# Side-chain swaps in a minibinder for a response regulator receiver protein

The target is a response regulator receiver protein from *Caballeronia choica*.

Target sequence: MQASTHHRSIHRLWTSRSFAAVRPPLAALIVDDDDALTAALEDVLRSEGLEPRIVHGGADALRVTQFWTPHVVVLDIQMPEFDGFRVAQALRTSPRLSLVPIIAHTSLAEREVVARGKACGMDAYCRKGDSPRVLLRLIRQVAPTDG

Starting binder sequence: GLEEIYRQNEELANRLKALLDEALARGEISEKKHSRIIAKVDKAIEERDPYYVVALAPLLAVMFRQSGSELAAEFAEVYRKAQEVLRAYREEMQ

This is the structural model for those sequences.
């Protein structure tokens, strides 16, 4: 049997850890300073029944997670003030957020970010510019709803 | 009580501002980034935001550690104290 190539769909996960099932609606924290991109992502995610919350910088991401726990964080890397590596490291200083999946969502190529992203506690990678459906599939992989 | 918690949080916020001023004087942060962060800290003090110092301090600690600055430890100490203040806030709010 030589049909093993369809396993490549999981190559965008950076971890082999198990992800806890979530109860809908899926709460997604989107951390990205690009207004046009985040508006487009919000529309797509809401149309699919998710509950996105947009913040435009790392301080606001850390702030909102003091009183709200997302099921997944979609985190831009190239941001002013604090890049996504710094934000991921800071998020991981909270035990409450230790198991929340973090997806690196960036225009940078995977080879440029994978080593540092994994070291900073990121679980997965999605390149900007791909269809929003790619990101949505990855979100559902790290925050499955099968209870 | 709650007024003492707000006072302690403001004291830590002012400590962050003092450390940021020192970072600017050392050339370790741009004037633009300094001004933007100071403005947000000032707004958090005005609004008595109980979450902002504990949110910002770890980001600053990470940022200055990556640049090799001795100030990183000072920001980390502010973070540690802010966690205690937030815990007290949560207990007060039940």
């Amino acid at each position: 049997m030589q049909a093993s190539t369809h396993h490549r769909s999981i190559h965008r996960l950076w971890t082999s850890r198990s992800f806890a099932a979530v109860r809908p609606p899926l709460a997604a924290l989107i951390v990205d300073d690009d207004d046009a991109l985040t508006a487009a992502l919000e529309d797509v995610l809401r149309s699919e029944g998710l509950e996105p919350r947009i913040v435009h910088g790392g301080a606001d991401a850390l702030r909102v997670t003091q009183f709200w726990t997302p099921h997944v964080v979609v985190l831009d890397i190239q941001m002013p003030e604090f890049d996504g590596f710094r934000v991921a490291q800071a998020l991981r200083t909270s035990p409450r957020l230790s198991l929340v999946p973090i997806i690196a969502h960036t225009s940078l190529a995977e080879r440029e970010v994978v080593a540092r992203g994994k070291a900073c506690g990121m679980d997965a990678y999605c390149r900007k510019g791909d269809s929003p459906r790619v990101l949505l599939r990855l979100i559902r992989q790290v925050a499955p709803t099968d209870g | 009580g709650l007024e003492e918690i707000y006072r302690q949080n403001e004291e830590l916020a002012n400590r962050l501002k003092a450390l940021l001023d020192e970072a600017l004087a050392r050339g370790e942060i741009s004037e633009k980034k300094h001004s933007r962060i100071i403005a947000k800290v000032d707004k958090a003090i005005e609004e008595r935001d109980p979450y902002y110092v504990v949110a910002l301090a770890p980001l600053l600690a990470v940022m200055f550690r990556q640049s090799g600055s001795e100030l990183a430890a000072e920001f980390a100490e502010v973070y540690r104290k802010a966690q205690e203040v937030l815990r007290a806030y949560r207990e007060e709010m039940q």

All structures and all effects of sequence changes described here are computational predictions, not measurements.

## 1. Val54Phe/Leu60Ile

Both swaps fall in the binder's third helix, where Val54 rests against target Gln66 and Leu60 against target Phe82. This mutant's predicted grip on the target is far looser than the starting design's.

No reliable bound structure emerges. The bulky ring may crowd Gln66, or isoleucine's branching near the backbone may fit poorly beside Phe82. The starting design remains the current lead.

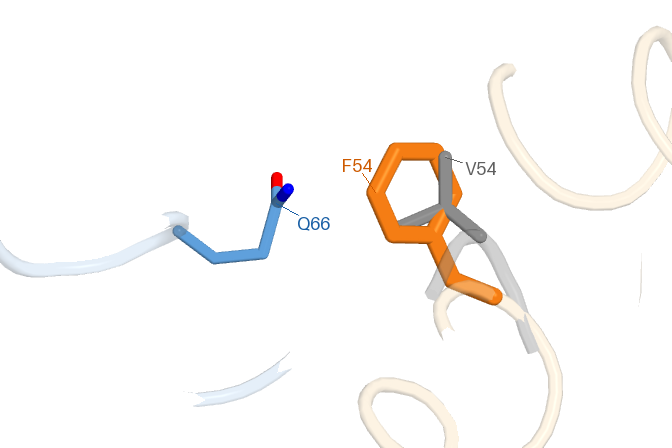
Val54Phe beside target Gln66, with the old side chain in gray, the new one in orange and target residues in blue. Here and below, any dashes link polar atoms that lie close in one sampled model; only those that persist from model to model count as bonds in the text.

## 2. Arg36Met

Arg36, in the binder's second helix, forms a salt bridge with Glu81 in a target loop. With methionine there, the binder is expected to bind less readily.

Met36 lies against target Pro80 and Glu81, and binder Lys40 also reaches Glu81. These contacts apparently cannot replace the lost charge pair, so arginine stays.

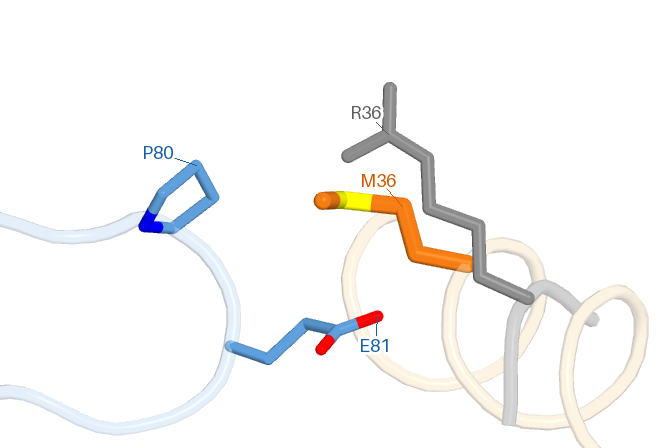
Arg36Met with target Pro80 and Glu81.

## 3. Leu56Lys/Met63Glu

Binder Leu56 and Met63, both in the third helix, touch target Phe82, and Met63 also meets target Arg86. The mutant is predicted to be much looser than the current lead.

Its placement on the target becomes uncertain. Burying charges beside an aromatic ring means stripping water from them, a cost that probably outweighs any attraction between glutamate and Arg86. Both swaps are dropped.

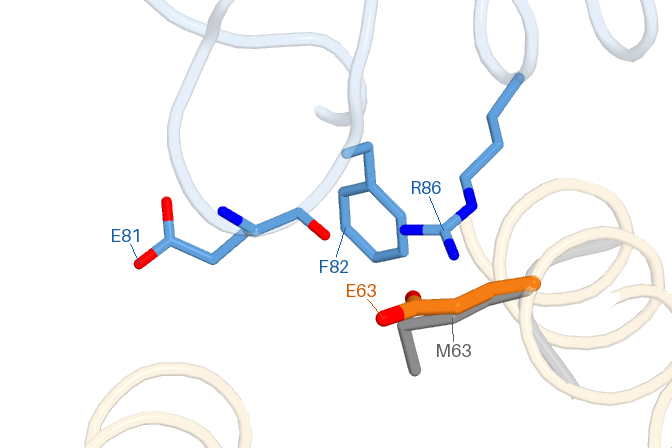
Met63Glu, laid onto the earlier design's pose, with target Glu81, Phe82 and Arg86.

## 4. Leu59Tyr

Leu59, midway along the binder's third helix, sits in a pocket lined by target Gly58, Ala59, Leu62, Phe82, Val87 and Ala90. In the tyrosine mutant, predicted recognition of the target is poorer than in the current lead.

The binder docks differently, and Tyr59 finds no lasting partner. The pocket seems shaped for leucine, with little room for a ring. Leucine is kept.

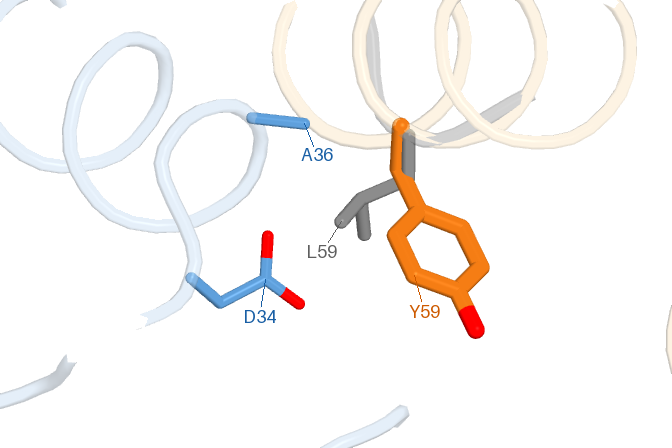
Leu59Tyr, with the old binder laid onto the new pose, near target Asp34 and Ala36.

## 5. Arg90Val

Arg90, in the binder's fourth helix, hydrogen-bonds to the backbone of target Gln66, while lying near the similarly charged target Arg96. The predicted outcome of this swap is a large loss of affinity.

The mutant has no dependable docking position. Valine removes any repulsion but cannot make the hydrogen bond, which may matter more; it is also a weaker helix former. Arginine stays.

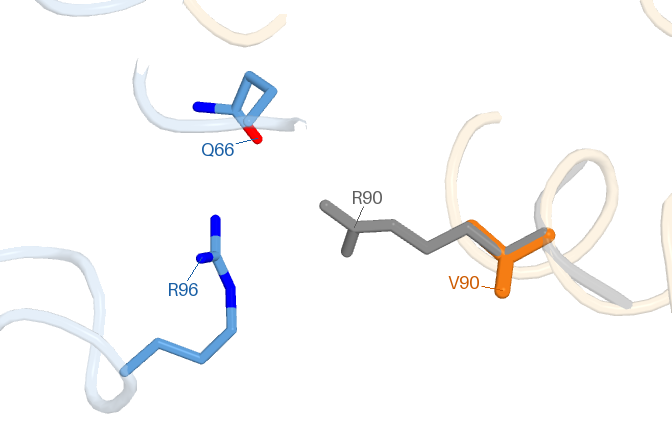
Arg90Val, laid onto the earlier design's pose, with target Gln66 and Arg96.

## 6. Tyr6Phe/Arg80Gln

Tyr6 lies in the binder's first helix and Arg80 in its fourth, and neither touches the target consistently. Together, the swaps are predicted to help binding.

The new residues also stay clear of the target, so contacts do not explain the gain. An effect on the binder's fold or overall charge is possible, and neither swap can be credited alone. This mutant becomes the current lead.

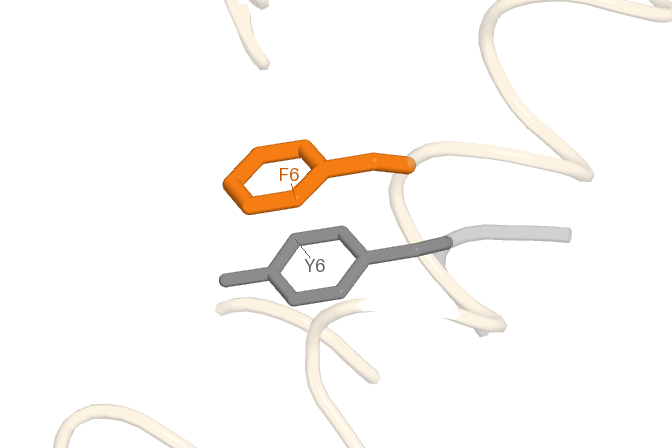
Tyr6Phe, with no target residue close enough to be drawn.

## 7. Ala55Pro/Leu59Phe

In the binder's third helix, Ala55 nestles against target Leu62 and Arg63, one turn from Leu59 in its pocket. The mutant's modelled grip is far looser than the current lead's.

No convincing complex forms. Proline lacks the backbone NH that a helix needs for hydrogen bonding, and phenylalanine may overfill the pocket, as tyrosine seemed to. Either could be responsible, and neither is kept.

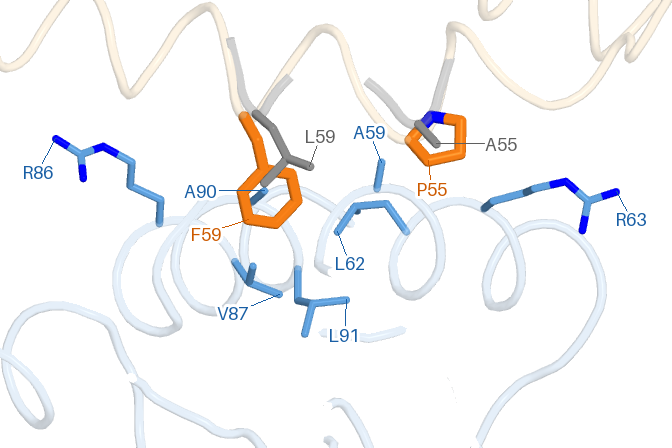
Ala55Pro/Leu59Phe, laid onto the earlier design's pose, with target Ala59, Leu62, Arg63, Arg86, Val87, Ala90 and Leu91.

## 8. Gln66Asp

The binder's own Gln66, late in its third helix, hydrogen-bonds to target Arg86 and Gln89. With aspartate there, the binder is expected to bind more readily.

Asp66 forms salt bridges with target Arg86 and Arg116. A negative charge likely suits this positive patch better than a neutral amide does. The swap joins Tyr6Phe/Arg80Gln in the current lead.

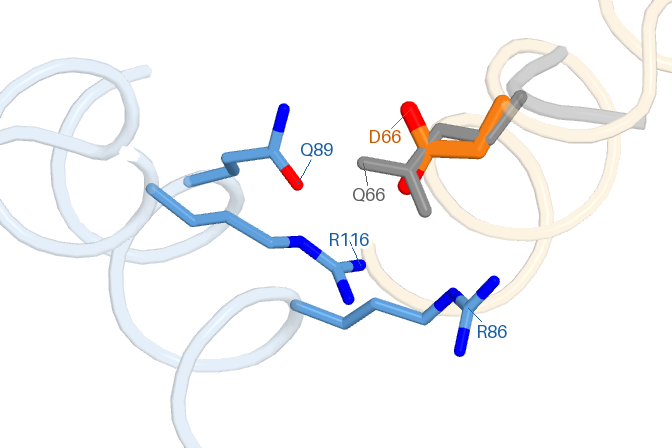
Gln66Asp with target Arg86, Gln89 and Arg116.

## 9. Val62Ile

Val62, in the binder's third helix, leans on target Arg86 and Gln89. The isoleucine mutant is predicted to be tighter than the current lead.

Ile62 keeps those partners and also reaches target Ala90. Its extra carbon probably fills a small gap while preserving valine's branched shape. The current lead now includes this swap too.

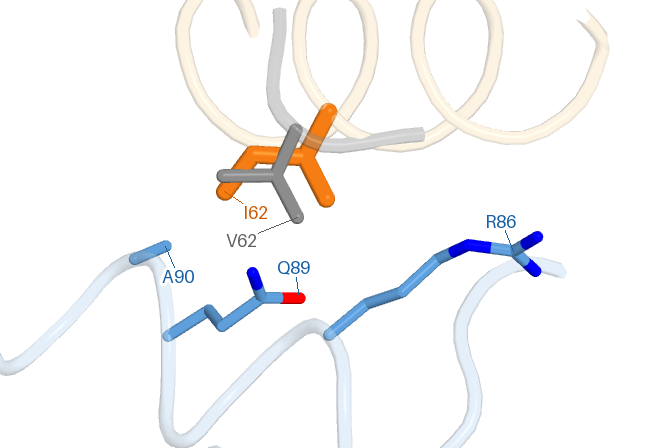
Val62Ile with target Arg86, Gln89 and Ala90.

## 10. Leu60Phe

Binder Leu60 is part of the nonpolar cluster around target Phe82. With phenylalanine in its place, computed recognition of the target is poorer.

Phe60 still meets Phe82, but binder Ile37 loses touch with that ring, and binder Arg36 no longer lies snugly against target Glu81. Binder Tyr52 shifts from target Ala59 to Arg63. The larger side chain seems to displace its neighbors, so leucine stays.

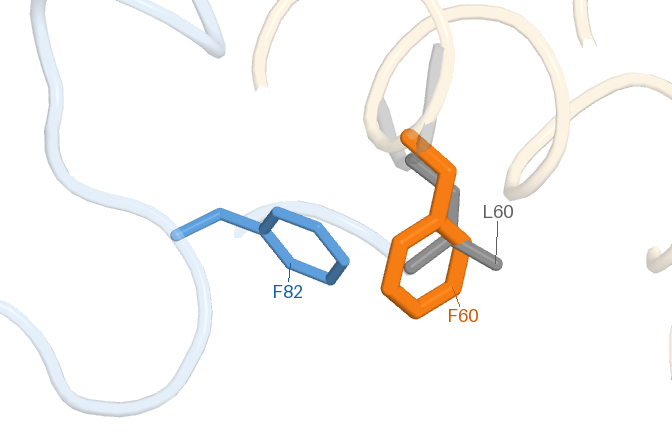
Leu60Phe with target Phe82.

## 11. Ile62Leu

Binder Ile62 contacts target Arg86, Gln89 and Ala90, and this swap replaces it with its isomer. The prediction is a large loss of affinity.

Leu62 retains Gln89 and Ala90 but lets go of Arg86. Binder Ile37 also parts from target Phe82, and binder Leu86 from target Gln66. Branching next to the backbone, shared by valine and isoleucine, may be what seats this residue against Arg86. Isoleucine is retained.

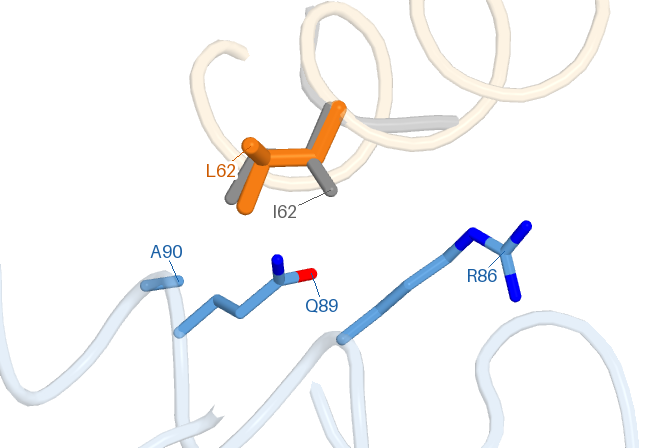
Ile62Leu with target Arg86, Gln89 and Ala90.

## 12. Leu86Glu

In the current lead, Leu86 of the binder's fourth helix rests on target Gln66. Glutamate here is predicted to hinder binding severely.

Glu86 only grazes Gln66, and binder Ile37 loses target Phe82. Leucine probably supplies a nonpolar surface, and perhaps support for the binder's fold, that a charged group cannot. The swap is discarded.

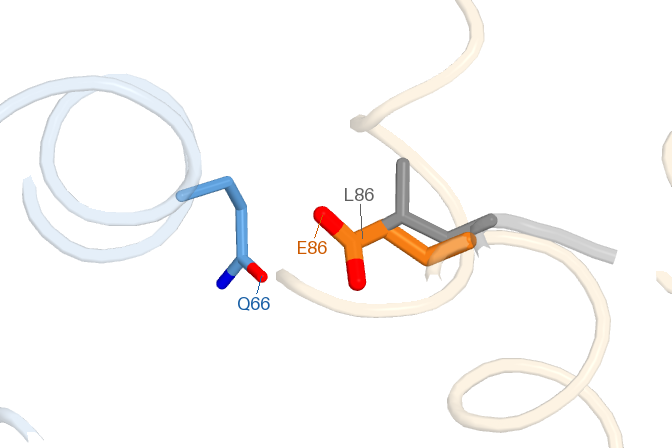
Leu86Glu with target Gln66.

## 13. Asp49Tyr/Tyr52Gln

Asp49, in the loop before the binder's third helix, forms a salt bridge with target Arg63, while binder Tyr52 covers target Ala59. This mutant's predicted grip is much looser than the current lead's.

Tyr49 makes no persistent contact, and Gln52 merely brushes target Asp60 and Arg63. Binder Lys33, Ile37 and Lys40 also lose interactions with target Glu81. Removing a charge pair and an aromatic contact together may unsettle the wider interface. Neither swap is carried forward.

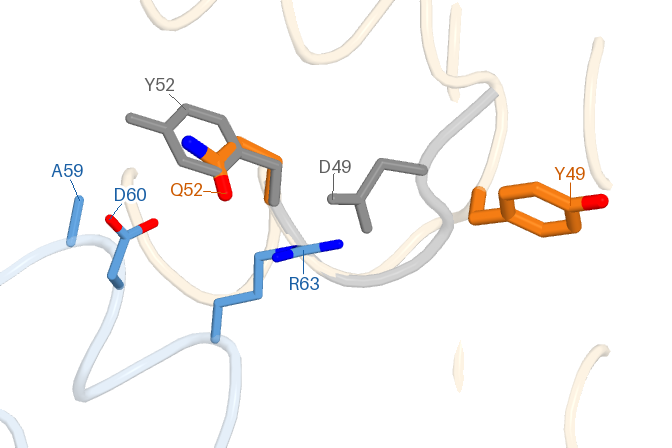
Asp49Tyr/Tyr52Gln with target Ala59, Asp60 and Arg63.

## 14. Tyr51Leu/Leu59Ile

Tyr51, early in the binder's third helix, lies across target Arg63, Gln66 and Phe67, while binder Leu59 fills the pocket beside target Phe82. The mutant is expected to bind far less readily.

Leu51 keeps tyrosine's partners, but Ile59 reaches only target Ala59, Leu62 and Phe82, losing Gly58, Val87 and Ala90. Binder Tyr89 and Arg90 pick up target Phe67, while binder Val54 slips off target Gln66. An incompletely filled pocket is a plausible cause, though the missing ring at 51 could matter too. Both swaps are dropped.

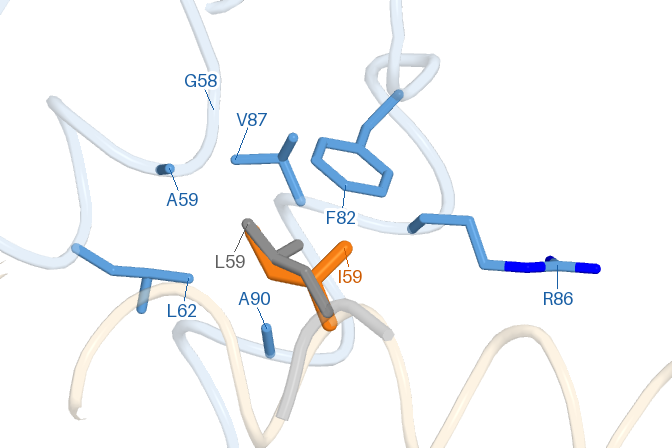
Leu59Ile with target Gly58, Ala59, Leu62, Phe82, Arg86, Val87 and Ala90.

## 15. Tyr51Gln

Here binder Tyr51, which spans target Arg63, Gln66 and Phe67, is changed alone. The mutant is predicted to be far looser than the current lead.

Gln51 holds Arg63 and Phe67 but not Gln66. Binder Leu86 and Arg90 come into contact with Phe67, while Ile37 and Lys40 lose their hold on the target's Glu81 loop. With the leucine result, this suggests that a broad aromatic ring helps seat the binder. Tyrosine stays.

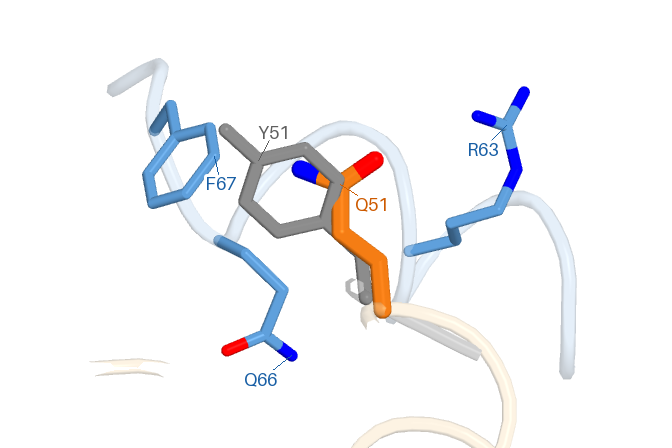
Tyr51Gln with target Arg63, Gln66 and Phe67.

## 16. Asp49Gln/Met63Gln

Binder Asp49 pairs with target Arg63, and binder Met63 touches target Phe82 and Arg86. With glutamine at both positions, modelled recognition is much poorer.

Gln49 scarcely reaches Arg63, and Gln63 keeps Arg86 but loses Phe82. Binder Lys33 gains contact with that ring, evidently without compensating. The lost salt bridge and the lost nonpolar contact may both contribute. The current lead is unchanged.

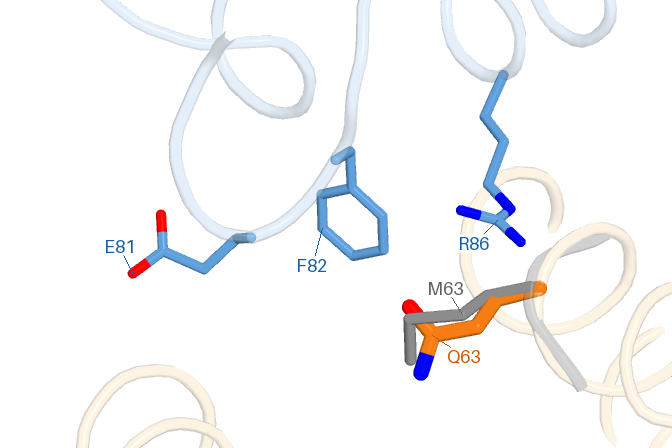
Met63Gln with target Glu81, Phe82 and Arg86.

## 17. Asp49Glu

This swap keeps the charge of binder Asp49, the partner of target Arg63, but lengthens the side chain by one carbon. The predicted result is a loss of affinity.

Glu49 still touches Arg63, yet the salt bridge is gone, and binder Leu86 leaves target Gln66. Since tyrosine and glutamine also lack this bridge, the position seems to need both a negative charge and aspartate's short reach. Aspartate is kept.

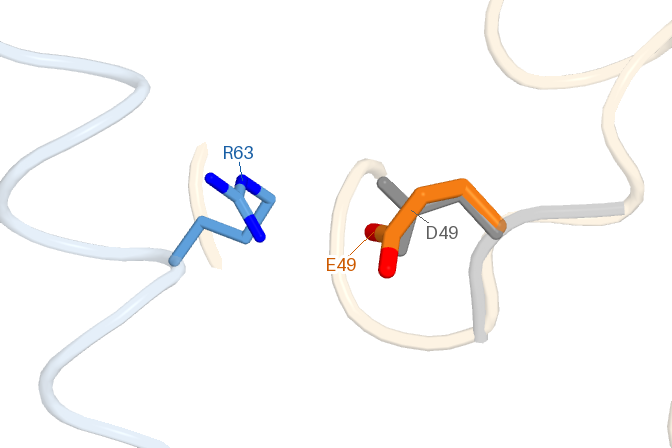
Asp49Glu with target Arg63.

## 18. Lys40Met/Ile62Val

Lys40, in the binder's second helix, forms a salt bridge with target Glu81, and binder Ile62 meets target Arg86, Gln89 and Ala90. The paired swaps are predicted to hinder binding greatly.

Met40 touches Glu81 but has no charge to pair with it, and Val62 falls short of Ala90. Binder Tyr52 and Leu59 also lose target Ala59 and Gly58, respectively. Valine was already the less favored residue in mutant 9, and the missing salt bridge probably adds to the cost. Neither swap is kept.

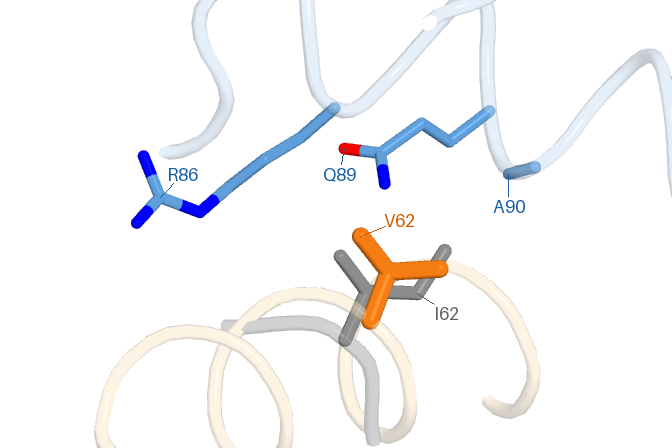
Ile62Val with target Arg86, Gln89 and Ala90.

## The final design

The best design overall is mutant 9, carrying Tyr6Phe/Val62Ile/Gln66Asp/Arg80Gln. Its interface is modelled with confidence, and it is predicted to bind far better than the starting design.

Final binder sequence: GLEEIFRQNEELANRLKALLDEALARGEISEKKHSRIIAKVDKAIEERDPYYVVALAPLLAIMFRDSGSELAAEFAEVYQKAQEVLRAYREEMQ

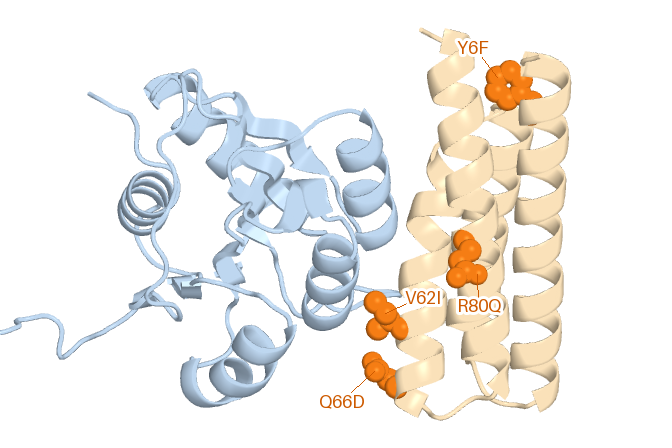
The whole final complex, with the target in pale blue, the binder in pale orange and side chains that differ from the start as orange spheres.

## What this target wants from a binder

The predictions favor a closely fitted nonpolar center on the binder's third helix. Leu59 fills the pocket between target Leu62, Phe82 and Val87, while Leu56, Leu60 and Met63 surround Phe82. Isoleucine at 62 suits target Arg86, Gln89 and Ala90 better than valine or leucine does.

Around this center, they favor complementary charges: Arg36 and probably Lys40 for target Glu81, a short aspartate at 49 for target Arg63, and aspartate at 66 for target Arg86. Near target Gln66, they favor aromatic Tyr51, nonpolar Leu86 and the hydrogen bond from Arg90 to the target's backbone.

They disfavor rings at binder positions 59 and 60, charge at 86, and swaps that break the salt bridges. On the weaker evidence of paired swaps, also avoid proline in the third helix and polar or charged replacements in the cluster around target Phe82.